# Antibody Fv variants against ABCG3

The target was ABC transporter G family member 3 (ABCG3) from Arabidopsis thaliana.

Target sequence: IAWKDLTVTMKGKRKYSDKVVKSSNGYAFPGTMTVIMGPAKSGKSTLLRALAGRLPPSAKMYGEVFVNGSKSHMPYGSYGFVERETQLIGSLTVREFLYYSALLQLPGFLFQKRSVVEDAIQAMSLSDYANKLIGGHCYMKGLRSGERRRVSIARELVMRPHILFIDEPLYHLDSVSALLMMVTLKKLASMGCTLVFTIYQSSTEVFGLFDRICLLSNGNTLFFGETLACLQHFSNAGFPCPI

Starting Fv, numbered sequentially along each chain: VH: EVQLQQSGPGLVKPSQTLSLTCAISGDSVSSNSIAWSWIRQSPSRGLEWLGYTYYHSKWHNDYAVSVKGRITINPDTSKNQFSLQLNSVTPEDTAVFYCARLTYDWWSGYDYFDHWGQGTLVTVSS VL: DIVMTQSPDSLAVSLGERATINCKSSQSVLHSSQNKNMLAWYQQKPGQPPNLLIYWASTRESGVPDRFSGSGSGTDFTLTISSLQAEDVAVYYCLQFYSSPFTFGPGTKVEIK

All structures and binding effects here were predicted by a model, and experiments might show something different.

## Step 1: heavy-chain L102→F + light-chain H31→F

Heavy-chain L102 lay against target F111, and light-chain H31 against target P107. The double mutant was predicted to bind less avidly than the starting design, which was kept. No reliable pose emerged. A larger ring might have crowded target F111, but neither mutation was tested alone.

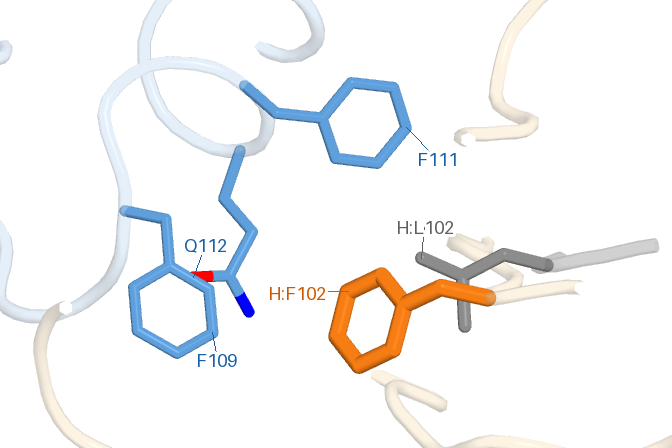
Heavy-chain L102→F, with the old side chain gray, the new one orange, and target F109, F111 and Q112 blue. Each close-up shows one of several predicted models, with close polar atoms joined by dashes; only those that persist from model to model count as bonds in the text.

## Step 2: heavy-chain W107→M + light-chain H31→Y

Heavy-chain W107 hydrogen-bonded to the target's M191 backbone and touched its G192 and C193, while light-chain H31 contacted target P107. The model suggested that these mutations made the Fv a less potent binder than the start, and they were dropped. The complex could not be placed with confidence. Methionine lacks tryptophan's broad ring and NH donor, a possible cost.

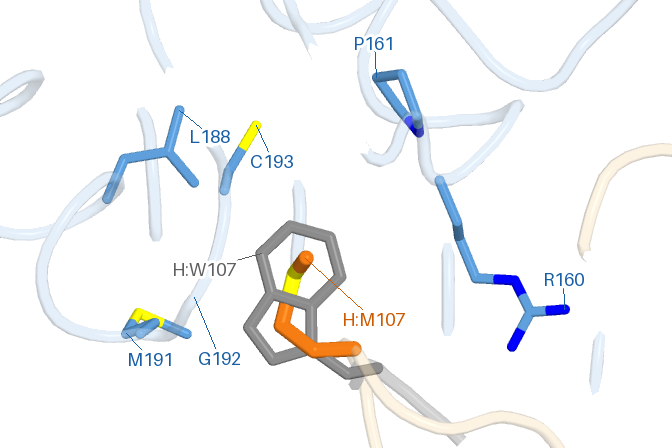
Heavy-chain W107→M beside target M191, G192 and C193.

## Step 3: heavy-chain Y54→M + S57→D

In CDR-H2, heavy-chain Y54 contacted target F111 and R114, hydrogen-bonding to the latter, and heavy-chain S57 touched target R95. The pair was computed to be unfavorable for binding, so the starting design stayed. The pose was too uncertain to interpret, although methionine could not have supplied the tyrosine's hydroxyl.

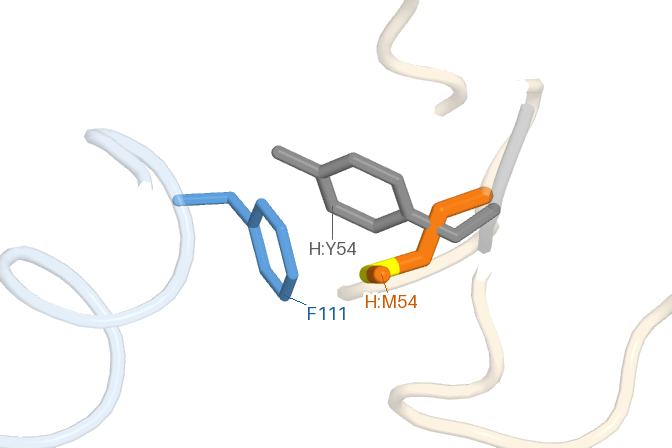
Heavy-chain Y54→M near target F111, with the old binder overlaid on the new pose.

## Step 4: light-chain H31→Y + M38→Y

In CDR-L1, light-chain H31 rested on target P107, whereas light-chain M38 had no steady partner. Relative to the start, the mutations strengthened the predicted interaction, and this became the best design so far.

Light-chain Y31 kept the proline contact and hydrogen-bonded to the backbone of target Q105. Light-chain Y38 hydrogen-bonded to target R160, and light-chain Y98 newly engaged target P107 and G108. The two new tyrosines probably reached polar groups that the old side chains missed, though their shares were not separated.

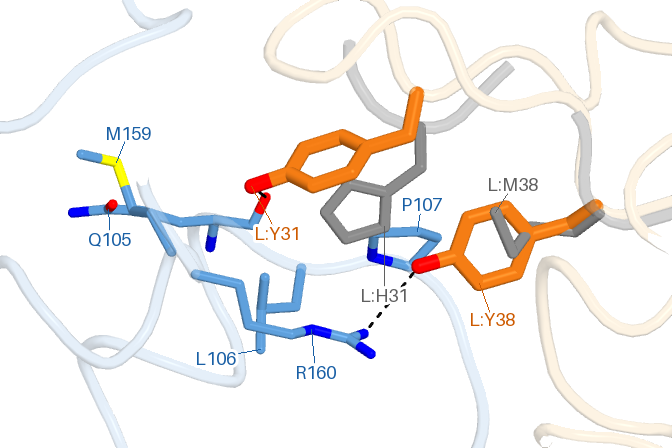
Light-chain H31→Y + M38→Y near target Q105, P107 and R160, with the old binder overlaid on the new pose.

## Step 5: heavy-chain H60→Y + light-chain Q34→Y + F97→Y

Heavy-chain H60 touched target R114, light-chain Q34 hydrogen-bonded to the target backbone at M159 and R160, and light-chain F97 grazed target F109 and Q112. In this variant, the modelled association was stronger than in the best design so far, and all three mutations were carried forward.

Heavy-chain Y60 still met target R114, and light-chain Y97 made only glancing contact. Light-chain Y34 lost the bond to target R160 but kept that to target M159 and now also lay against it. Burying this methionine may have helped, but no mutation was isolated.

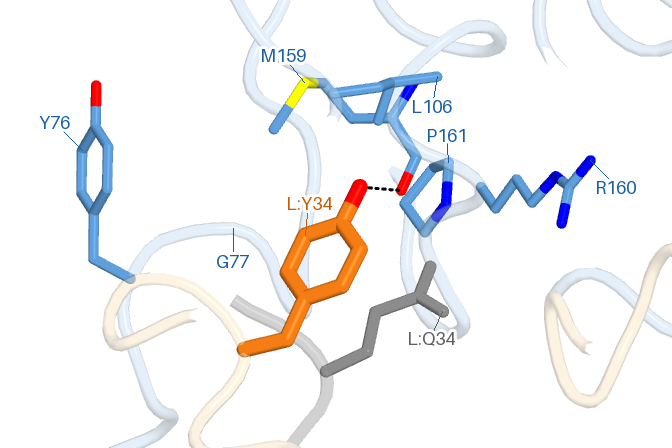
Light-chain Q34→Y beside target M159, R160 and P161.

## Step 6: heavy-chain Y60→H + Y104→W + light-chain Y34→Q

Heavy-chain Y104 lay along target helix residues F111, S115 and V116 and hydrogen-bonded to target D119. Heavy-chain Y60 and light-chain Y34 touched target R114 and M159, respectively. The mutant was expected to bind far less avidly than the best design so far and was discarded. It had no dependable pose. Tryptophan may have fitted the helix poorly, but the two reversions could also have contributed.

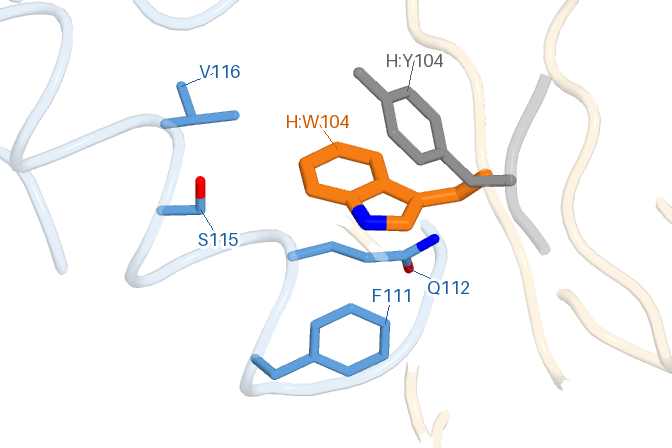
Heavy-chain Y104→W near target F111, S115 and V116, with the old binder overlaid on the new pose.

## Step 7: light-chain Y31→A

Light-chain Y31 touched target P107 and hydrogen-bonded to the backbone of target Q105. In the prediction, alanine rendered the Fv slightly less potent at binding than the best design so far, so tyrosine stayed. Alanine kept the proline contact but lost the hydrogen bond, and several heavy-chain contacts shifted. The tyrosine thus seemed a modest contributor.

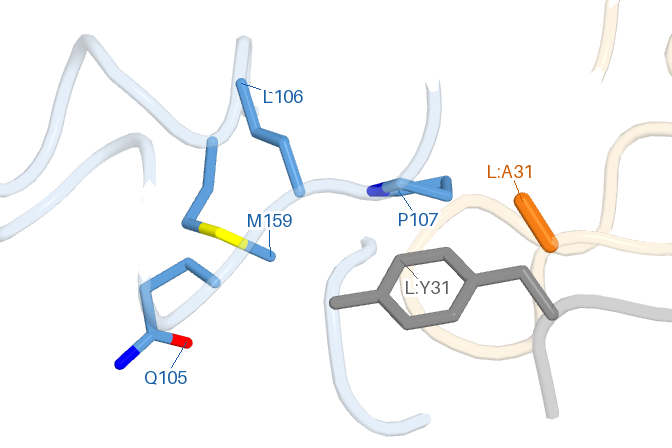
Light-chain Y31→A beside target Q105, L106 and P107.

## Step 8: heavy-chain Y60→H + W107→I

Heavy-chain Y60 leaned on target R114, and heavy-chain W107 covered target M191, G192 and C193. The combination was unfavorable for predicted binding and was not kept. Histidine preserved the arginine contact, but isoleucine only brushed target M191. The smaller, branched side chain probably could not span this patch, although the reversion may have mattered too.

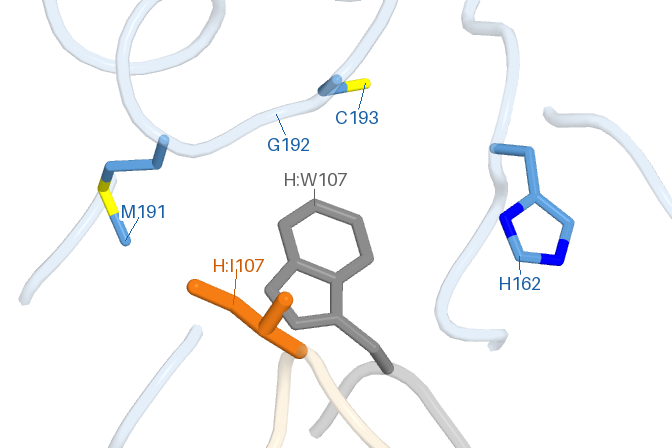
Heavy-chain W107→I near target M191, G192 and C193.

## Step 9: heavy-chain W106→D + light-chain S33→K

Heavy-chain W106 sat among target V116, D119, L157 and R160, while light-chain S33 skimmed target P75, Y76 and G77. Relative to the best design so far, the mutations made the computed interaction much weaker and were rejected. No trustworthy pose remained. Aspartate would have removed hydrophobic cover and put negative charge near target D119, a plausible penalty that could not be separated from the lysine's effect.

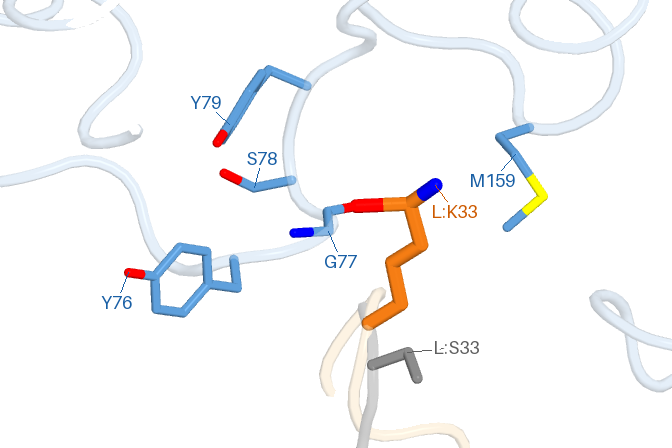
Light-chain S33→K near target Y76, G77 and S78.

## Step 10: heavy-chain S33→M + G109→D

Heavy-chain S33 lightly touched target F111, S115 and D119, and heavy-chain G109 just reached target R160. This variant's modelled hold on the target was weaker than that of the best design so far, which was retained.

Methionine settled against target S115, E118 and D119, while aspartate found no steady partner. The contacts did not clearly explain the decline. Replacing glycine may have strained CDR-H3.

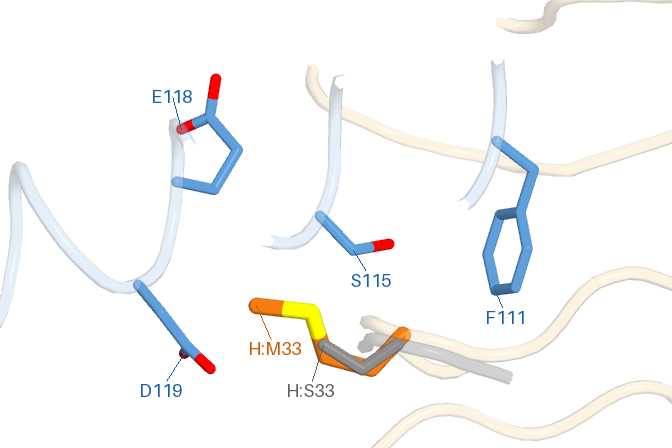
Heavy-chain S33→M beside target S115, E118 and D119.

## Step 11: heavy-chain I34→A + H56→R + W106→F

Heavy-chain I34 grazed target F111. Heavy-chain H56 contacted target R114, S115 and E118, hydrogen-bonding to the serine, and heavy-chain W106 lay against target V116, D119, L157 and R160. The triple mutant was predicted to bind more avidly than the best design so far and replaced it.

Heavy-chain R56 formed a salt bridge with target D119 and a hydrogen bond to the target's S115 backbone. Heavy-chain F106 kept the tryptophan's partners and added a hydrogen bond from its own backbone to target R160, while heavy-chain A34 remained peripheral. Charge pairing and a more compact ring were plausible reasons, though neither was tested separately.

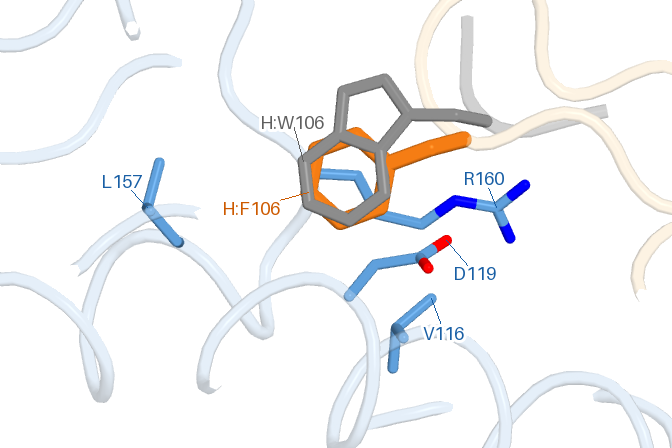
Heavy-chain W106→F among target V116, D119, L157 and R160.

## Step 12: heavy-chain Y60→Q + light-chain Y98→W

Heavy-chain Y60 contacted target R114. Light-chain Y98 rested on target P107 and shared a backbone-to-backbone hydrogen bond with target G108. As modelled, the mutations left a far less potent binder than the best design so far, and both were dropped. The pose was unresolved, so lost ring packing on the arginine and crowding of the target loop remained conjectures.

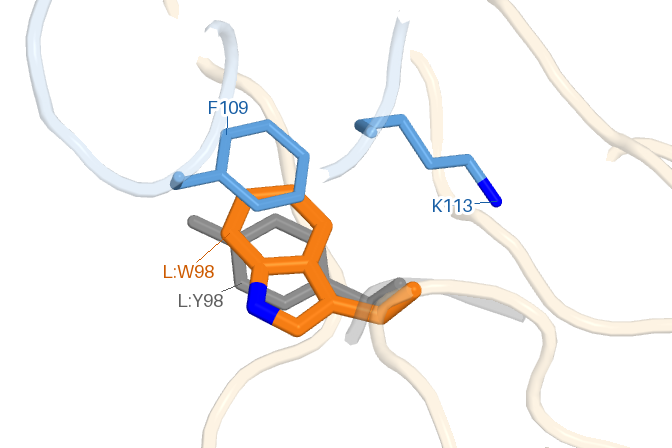
Light-chain Y98→W near target F109 and K113, with the old binder overlaid on the new pose.

## Step 13: heavy-chain W107→M + F113→W + light-chain Y31→M

Heavy-chain W107 touched target L188, M191 and C193, heavy-chain F113 met target F109, and light-chain Y31 lay along target Q105 to P107. Together the mutations were predicted to be unfavorable for binding and were not carried forward.

Heavy-chain W113 still reached target F109. The methionines kept some packing but lost contact with target L188 and Q105, as well as the hydrogen bonds to the target's M191 and Q105 backbones. Aromatic donors probably suited these sites better than flexible thioethers.

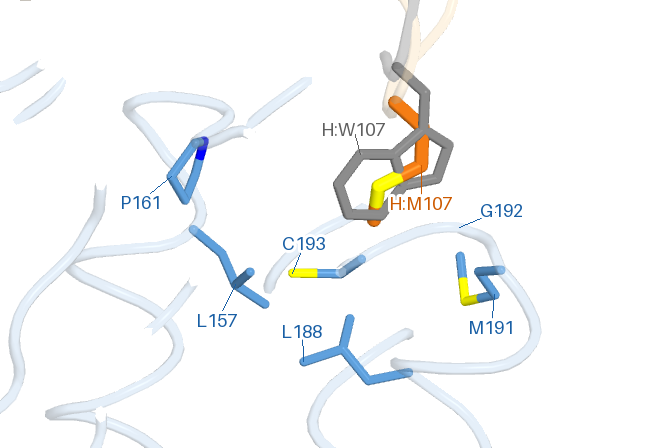
Heavy-chain W107→M near target L188, M191 and C193.

## Step 14: heavy-chain W107→K + light-chain Y38→I + Y97→Q

Heavy-chain W107 covered the patch around target M191, and light-chain Y38 and Y97 by now lay against target P107 and F109, respectively. The mutations made the expected interaction far weaker than in the best design so far and were rejected. No credible pose was found. Removing three rings from largely nonpolar surfaces while adding a charge was a likely cause.

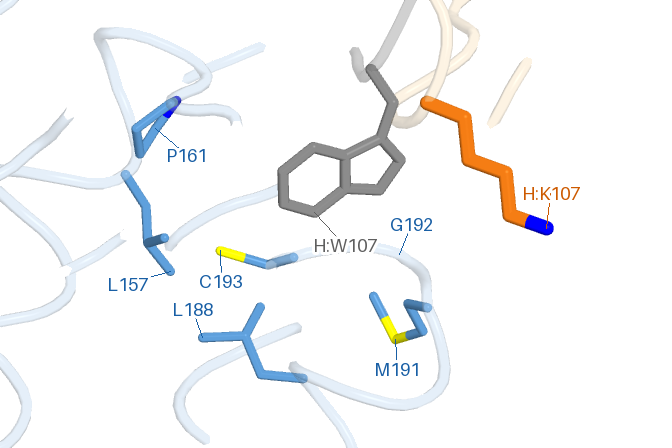
Heavy-chain W107→K near target L188, M191 and C193.

## The resulting design

The step 11 variant was best overall, with predicted binding far better than the start and a moderately confident interface. It carried heavy-chain I34→A + H56→R + H60→Y + W106→F and light-chain H31→Y + Q34→Y + M38→Y + F97→Y.

Final Fv: VH: EVQLQQSGPGLVKPSQTLSLTCAISGDSVSSNSAAWSWIRQSPSRGLEWLGYTYYRSKWYNDYAVSVKGRITINPDTSKNQFSLQLNSVTPEDTAVFYCARLTYDFWSGYDYFDHWGQGTLVTVSS VL: DIVMTQSPDSLAVSLGERATINCKSSQSVLYSSYNKNYLAWYQQKPGQPPNLLIYWASTRESGVPDRFSGSGSGTDFTLTISSLQAEDVAVYYCLQYYSSPFTFGPGTKVEIK

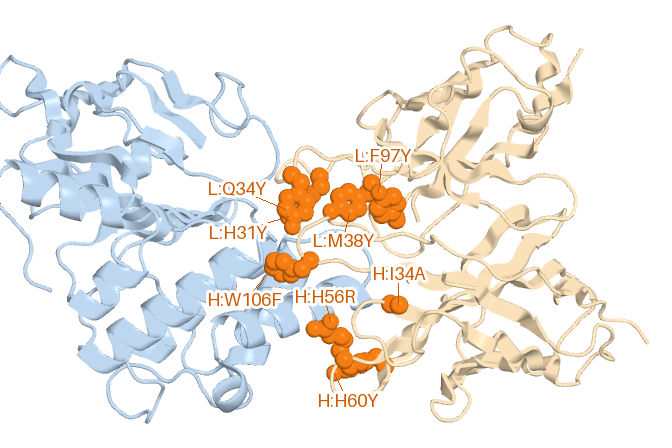
The whole final complex, with the target pale blue, the binder pale orange, and side chains that differ from the start as orange spheres.

## What the predictions favored

Along the target helix from F111 to D119, the predictions favored tyrosines at heavy-chain 52, 54, 60 and 104, with arginine at heavy-chain 56 opposite target D119. They also favored phenylalanine at heavy-chain 106 against target V116 and L157, and tryptophan at heavy-chain 107 to cover target L188, M191 and C193 and bond to the backbone. Tyrosines at light-chain 31, 38, 97 and 98 suited the target's Q105 to F109 stretch, as did one at light-chain 34 beside target M159.

Disfavored variants included those that replaced heavy-chain W107, put aspartate at heavy-chain 106 or 109, or enlarged heavy-chain L102, heavy-chain Y104 or light-chain Y98. Because nearly all mutations came in groups, these preferences remained inferences. Broadly, the predictions favored keeping interface rings, especially those that also hydrogen-bonded, without simply making them bigger.